# Side-chain swaps in a nanobody against an HxsD-like protein

The target was an HxsD-like protein from Negativicutes, possibly a single domain of it: MNDSRDVKKSIMREYPQLLYPRSVIEQAVSDYAHICRIDLQTGPQVTICRFYDSRAPLQLTVQEFSNYLIELINKRGTSCLS

The binder began as this nanobody: QVQLQESGGGLVQPGGSLTLSCAASGYTDGIVLMGWFRQAPGKENEGVAAIRVRSGLTTYADSVKGRFTISRDNAKDTVYLRMNSLKPEDTAIYYCASVAENPRSGKGGEYWGQGTQVTVSS

The predicted pose of the binder on its target:
């Protein structure tokens, strides 16, 4: 697995699985594939996303991605049991 | 922009019961989910229970199913964790968390309380 230090700049975010189902994160990563590279690592209680090589400013992309996750959670409110 | 305040922690004997409260204040209109996490000494933070605001759908960790109940007051921005049949392994700091839509910070709109200690000991 590549270390974030092999890329110019990256941002990491942790998403607790109780709050952010993995399926929602995977959907968002797929939706962002042409904007930003995102590496996923799933731990016992959290999913870690590492963002790099963004076509837009990286911090803005991460902010928009995080907001998008919340929109997906709200849109899928009764079906996200994974 | 959302503040969470836990209360109700304390010392209780094994087999006992305790109810935790988490009151949300600030910009609460956007909250879509509230939940409880816990961290025992030397262990990772563990998700305990969550409730979706709109549907009322609840999710529980396997370790607490049948013993703990999460609920929310319709008229309030408050969630409760009723804990029954408490065991020494339930000893932890319990944290309230929420996820809110349209956060201004860009950090995903996740908000955490400061925690309340629950100690289960004879």
């Amino acid at each position: 697995m590549n270390d974030s230090r092999d890329v110019k700049k990256s941002i990491m975010r942790e998403y607790p699985q109780l709050l952010y189902p993995r399926s929602v994160i995977e959907q968002a990563v797929s939706d962002y594939a042409h904007i930003c590279r995102i590496d996923l690592q799933t731990g016992p209680q959290v999913t870690i996303c590492r963002f790099y090589d963004s076509r837009a400013p990286l911090q803005l992309t991460v902010q928009e991605f995080s907001n998008y996750l919340i929109e997906l959670i709200n849109k899928r409110g009764t079906s996200c049991l994974s | 922009q959302v503040q969470l305040q836990e209360s109700g922690g304390g010392l209780v004997q094994p087999g006992g019961s305790l109810t935790l409260s988490c009151a949300a204040s600030g910009y609460t209109d956007g909250i879509v989910l509230m939940g409880w996490f816990r961290q025992a000494p030397g262990k990772e933070n563990e998700g305990v229970a969550a409730i979706r605001v709109r549907s009322g759908l609840t999710t529980y960790a396997d370790s607490v199913k049948g013993r703990f109940t999460i609920s929310r007051d319709n008229a309030k921005d408050t969630v409760y964790l009723r804990m029954n049949s408490l065991k020494p392994e339930d000893t932890a700091i319990y944290y309230c968390a929420s996820v809110a839509e349209n956060p201004r910070s860009g950090k995903g709109g996740e908000y955490w309380g400061q925690g309340t200690q629950v100690t289960v000991s004879s």

The target's site combined a helix running through Q63, N67, I70 and N74, the loop after it, a strand and loop bearing P16, L18, L19 and Y20, and another loop at Q45. Residues are numbered sequentially along each chain, not by an antibody scheme.

All structures and binding effects described here came from computational prediction, and none was measured. Each design made one swap in the parent sequence, meaning the best sequence so far.

## G106Y

G106Y in CDR3 left predicted binding about the same. Glycine had grazed target Q63 and N67, whereas tyrosine packed against Q59 and Q63. The added packing brought no clear benefit, and glycine was retained.

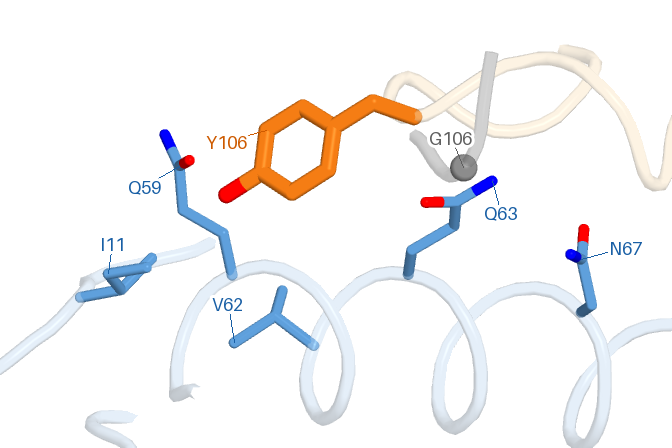
G106Y near target Q59, Q63 and N67, with the old side chain gray, the new one orange and target residues blue. Here and below, any dashes link polar atoms that lie close in one sampled model; the text counts only contacts that most of the models share.

## G108Q

Predicted binding weakened with G108Q in CDR3. Glycine had lightly touched target N67 and I70, but with glutamine the binder could not be placed reliably. There may have been little room for a long side chain beside the helix.

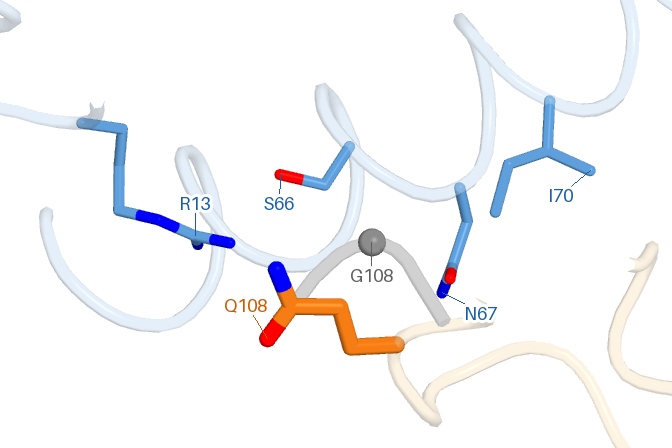
G108Q with target R13, S66, N67 and I70.

## E110M

The CDR3 swap E110M gave weaker predicted binding. Glutamate had rested against target L19, while the methionine design had no dependable pose, leaving the cause unclear.

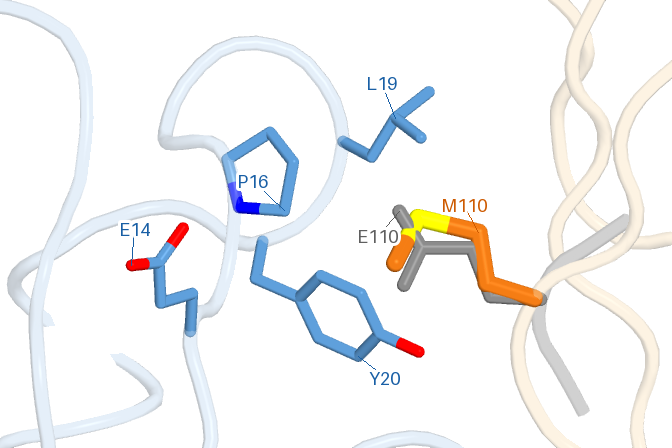
E110M with target E14, P16, L19 and Y20.

## P103V

P103V in CDR3 strengthened predicted binding and entered the parent sequence. Proline had only brushed target N67, and valine made no consistent contact, so contacts did not explain the gain. Removing proline's backbone constraint may have let the loop settle more favorably.

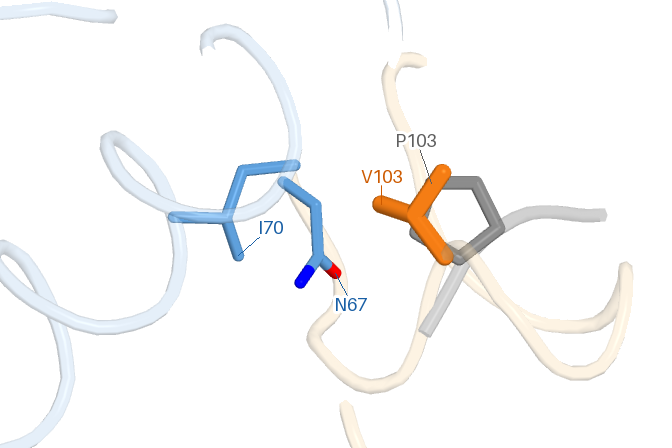
P103V with target N67 and I70.

## G109F

With G109F in CDR3, predicted binding became far weaker. Glycine had just reached target I70, and phenylalanine left the binder's position uncertain. The ring may have crowded the helix, or the loop may have needed glycine's flexibility.

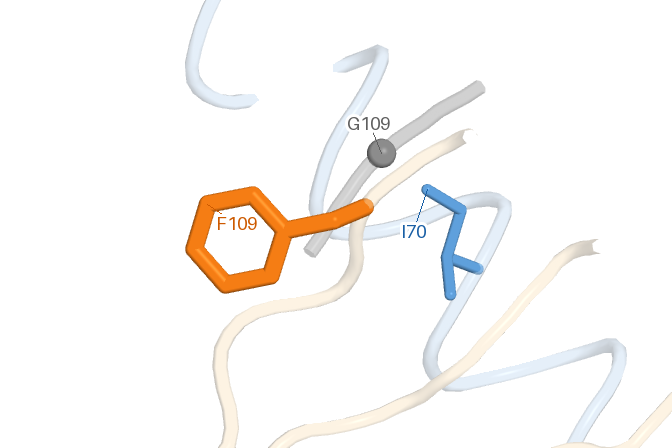
G109F with target I70.

## E101N

E101N in CDR3 weakened predicted binding. Glutamate had hydrogen-bonded to target N74, whereas the shorter asparagine packed against I70. Binder G106 gained a backbone hydrogen bond to target Q63, and binder E110 gained packing against target Y20, but these apparently did not compensate.

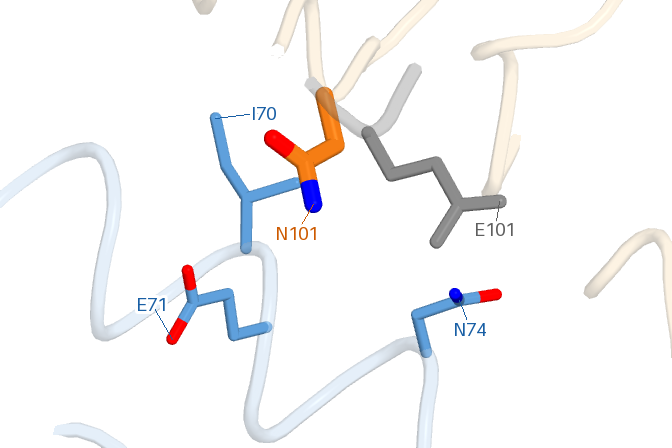
E101N with target I70, E71 and N74.

## R54Y

The design carrying R54Y in CDR2 was predicted to bind more weakly. Arginine's hydrogen bond to the backbone of target N74 gave way to packing against that residue, and binder R52 lost its bond to the backbone of target I73. Backbone carbonyls near this helix end probably suited arginine's flexible donor better than a ring.

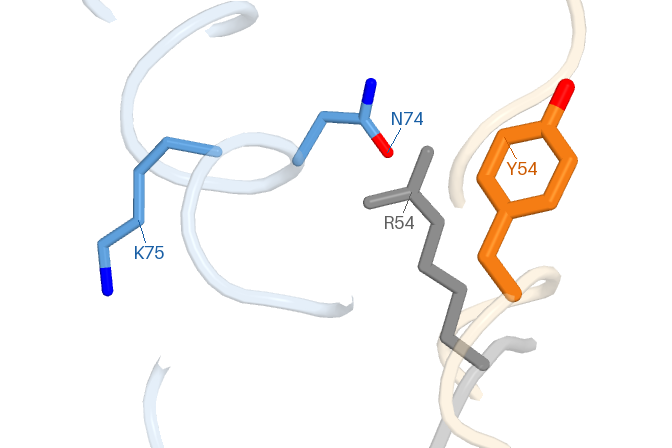
R54Y with target N74 and K75.

## R104E

Reversing a CDR3 charge with R104E made predicted binding weaker. Neither residue held a steady target contact, although binder E101 and E110 gained packing against target I70 and Y20, respectively. Contacts did not account for the loss, but repulsion from target E64 and E71 was one possibility.

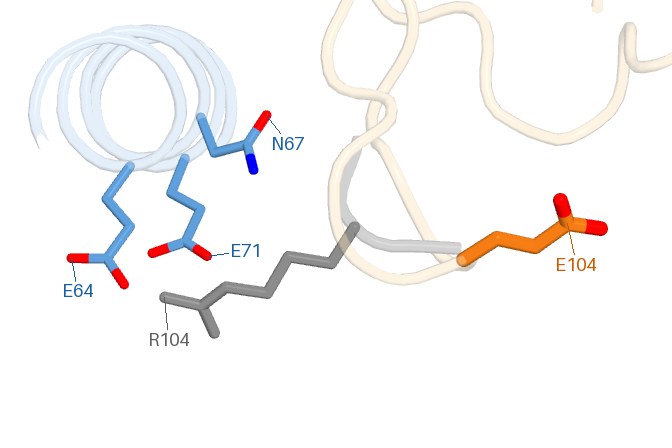
R104E with target E64, N67 and E71.

## E101L

Predicted binding grew stronger with E101L in CDR3, which joined P103V in the parent sequence. Leucine traded the hydrogen bond to target N74 for packing against I70 and E71. Binder V32 also gained contact with target I70, although binder R52 lost its bond to the target I73 backbone. Because neutral asparagine had fared worse, nonpolar packing seemed a likelier explanation than charge removal alone.

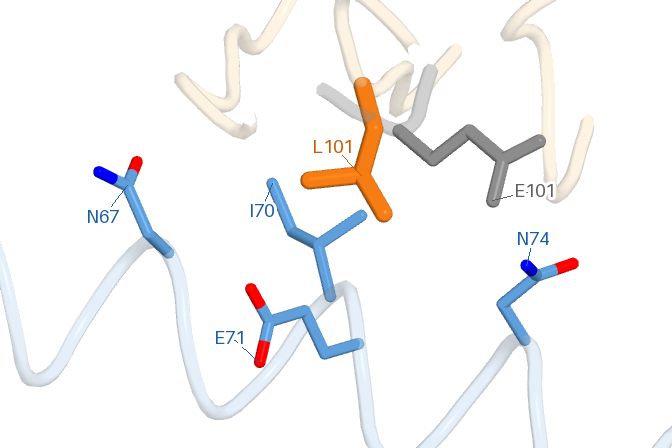
E101L with target N67, I70, E71 and N74.

## V99P

V99P in CDR3 led to weaker predicted binding. Both residues packed against target L19, Y20 and I70. Elsewhere, binder V32 lost contact with target I73 while binder E110 gained contact with target P16. Proline, which restricts the backbone and lacks an amide hydrogen, may have distorted the base of the loop.

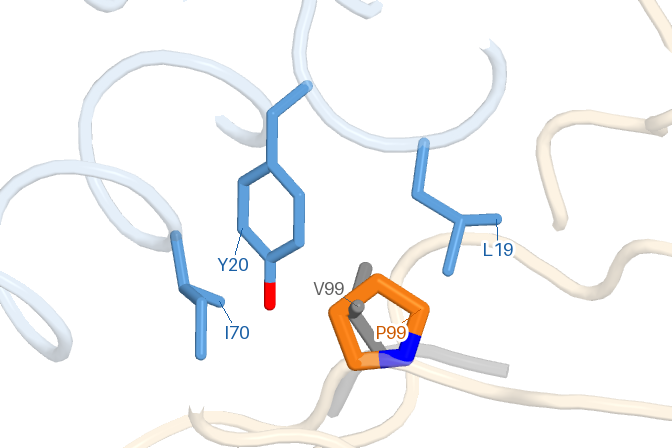
V99P with target L19, Y20 and I70.

## E110M with P103V and E101L

On the updated parent sequence, E110M again weakened predicted binding. Glutamate had packed against target L19 and hydrogen-bonded to Y20. Methionine lay across P16, L19 and Y20 without that bond, apparently an unfavorable exchange in this background.

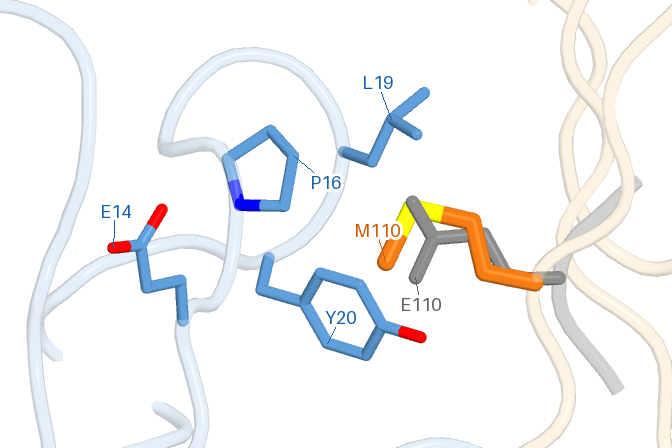
E110M beside target E14, P16, L19 and Y20.

## S55D

S55D in CDR2 made predicted binding far stronger and was carried forward. Serine had skimmed target G77, and aspartate had no persistent target contact. However, binder R52 gained hydrogen bonds to the backbone of target I73 and R76, and binder E44 gained packing against target Q45, while binder E110 lost contact with target L19. Aspartate may have acted indirectly, by orienting the neighboring arginines.

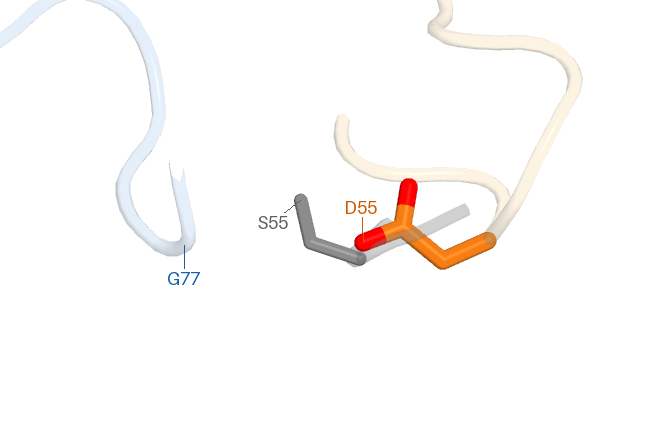
S55D with target G77.

## E110W

Predicted binding was far weaker after E110W. Glutamate had packed against target P16 and Y20 and hydrogen-bonded to Y20, whereas tryptophan yielded no trustworthy arrangement of the complex. Its rigid ring system was plausibly too bulky.

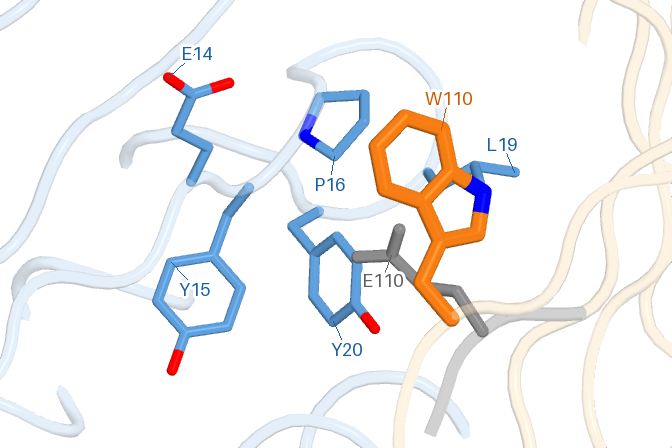
E110W with target Y15, P16, L19 and Y20.

## R52N

Shortening a CDR2 side chain with R52N weakened predicted binding. Arginine had bonded to the backbone of target I73 and R76, but asparagine scarcely reached I73 and G77. Among other shifts, binder R54 moved its hydrogen bond from the backbone of target N74 to the side chain. Arginine's reach appeared to matter.

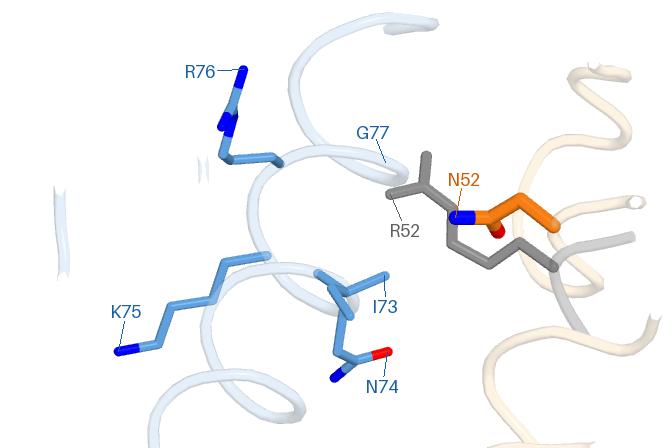
R52N with target I73, N74, R76 and G77.

## E110M with S55D, E101L and P103V

In this background, E110M left predicted binding essentially unchanged, and glutamate stayed. Methionine gave up the hydrogen bond to target Y20, kept packing against P16 and Y20, and added L19. Binder L33 gained contact with target I73, while binder E44 lost target Q45. The new packing may have offset the lost bond, since glutamate in this parent sequence no longer covered target L19.

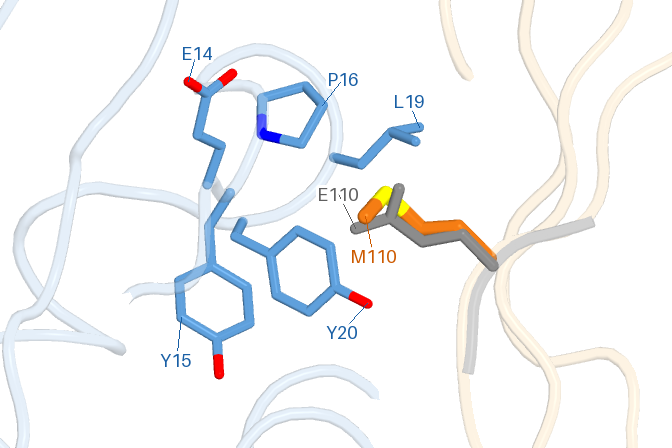
E110M with target Y15, P16, L19 and Y20.

## E110F

E110F produced far weaker predicted binding. Phenylalanine packed against target P16 and L19 but lost glutamate's contacts with Y20. Binder E44, T59 and G106 also lost their respective contacts with target Q45, L18 and N67. Since methionine had been tolerated without the hydrogen bond, the ring probably did additional harm by shifting the interface.

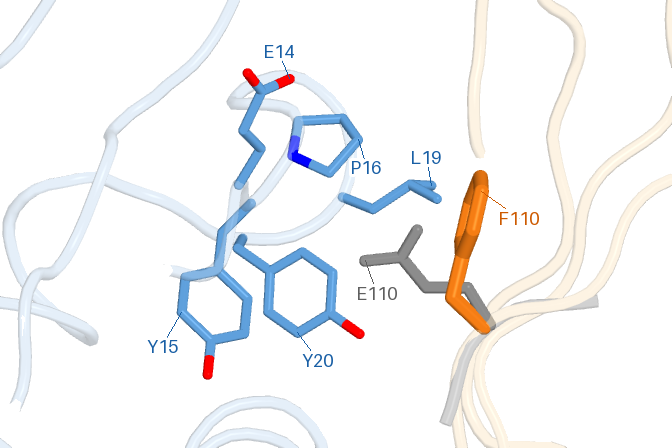
E110F with target Y15, P16, L19 and Y20.

## G108T

Predicted binding held roughly level with G108T, which was not adopted. Glycine's backbone had hydrogen-bonded to target Q63 and N67, whereas threonine only grazed N67. Binder L101 and G106 also lost contact with target N67, while binder E110 regained target L19. The contacts did not explain why these losses cost so little.

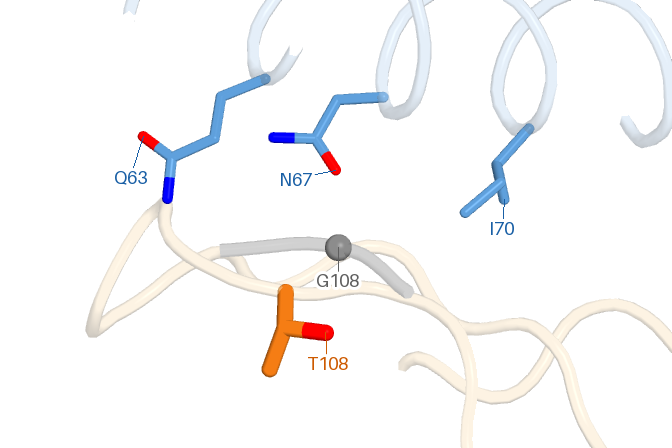
G108T with target Q63, N67 and I70.

## L33W

The CDR1 swap L33W made predicted binding far weaker. Leucine had packed against target L19, but tryptophan met I73 and S79 instead. Binder E44, R54 and T59 lost contacts with target Q45, R76 and L18, respectively, suggesting that the larger residue changed how the nanobody sat.

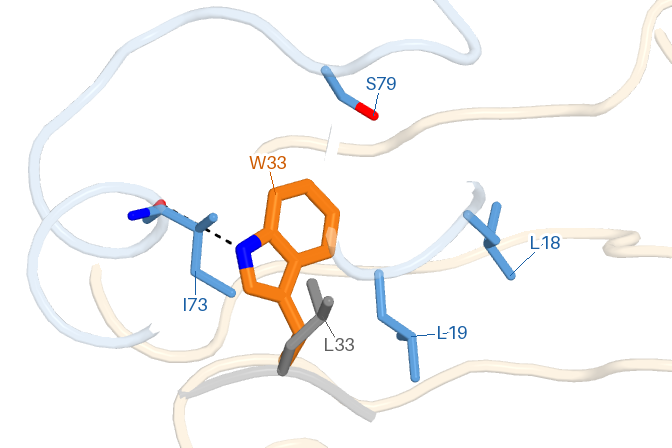
L33W with target L18, L19, I73 and S79.

## The final design: S55D, E101L and P103V

The best design combined S55D, E101L and P103V, and its predicted binding was far stronger than the start's, with a confidently modelled interface.

Its sequence was: QVQLQESGGGLVQPGGSLTLSCAASGYTDGIVLMGWFRQAPGKENEGVAAIRVRDGLTTYADSVKGRFTISRDNAKDTVYLRMNSLKPEDTAIYYCASVALNVRSGKGGEYWGQGTQVTVSS

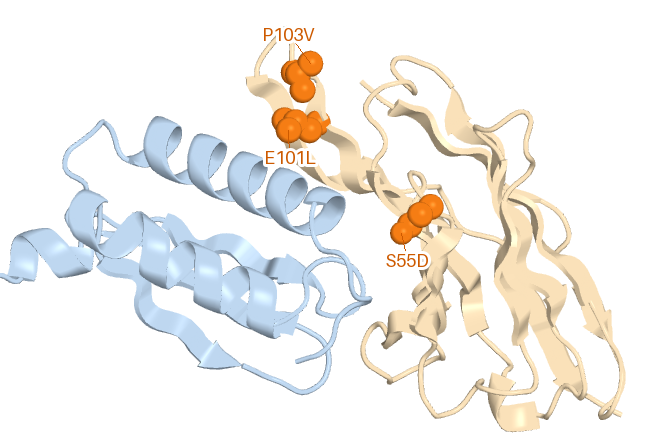
The final complex, with the target pale blue, the binder pale orange and the side chains changed by S55D, E101L and P103V as orange spheres.

## What the target wants from a binder

The predictions favored a nonpolar center, with binder L33, F37, A50 and V99 covering the target patch around L18 and L19. Binder V32 and L101 packed along the target helix, and the backbones of G106 and G108 hydrogen-bonded to it. At binder position 101, leucine was preferred to glutamate or asparagine.

Around that center, they favored arginines at binder positions 52 and 54 to reach the target backbone, and glutamate at 110 to engage target Y20, with methionine at best its equal. Aspartate at binder position 55 and valine at 103 helped without steady contacts, perhaps by shaping their loops.

In the binder, the predictions disfavored the aromatic swaps at 33, 54, 109 and 110, along with proline at 99, glutamate at 104 and glutamine at 108. Tyrosine at 106 and threonine at 108 were tolerated but offered no predicted gain.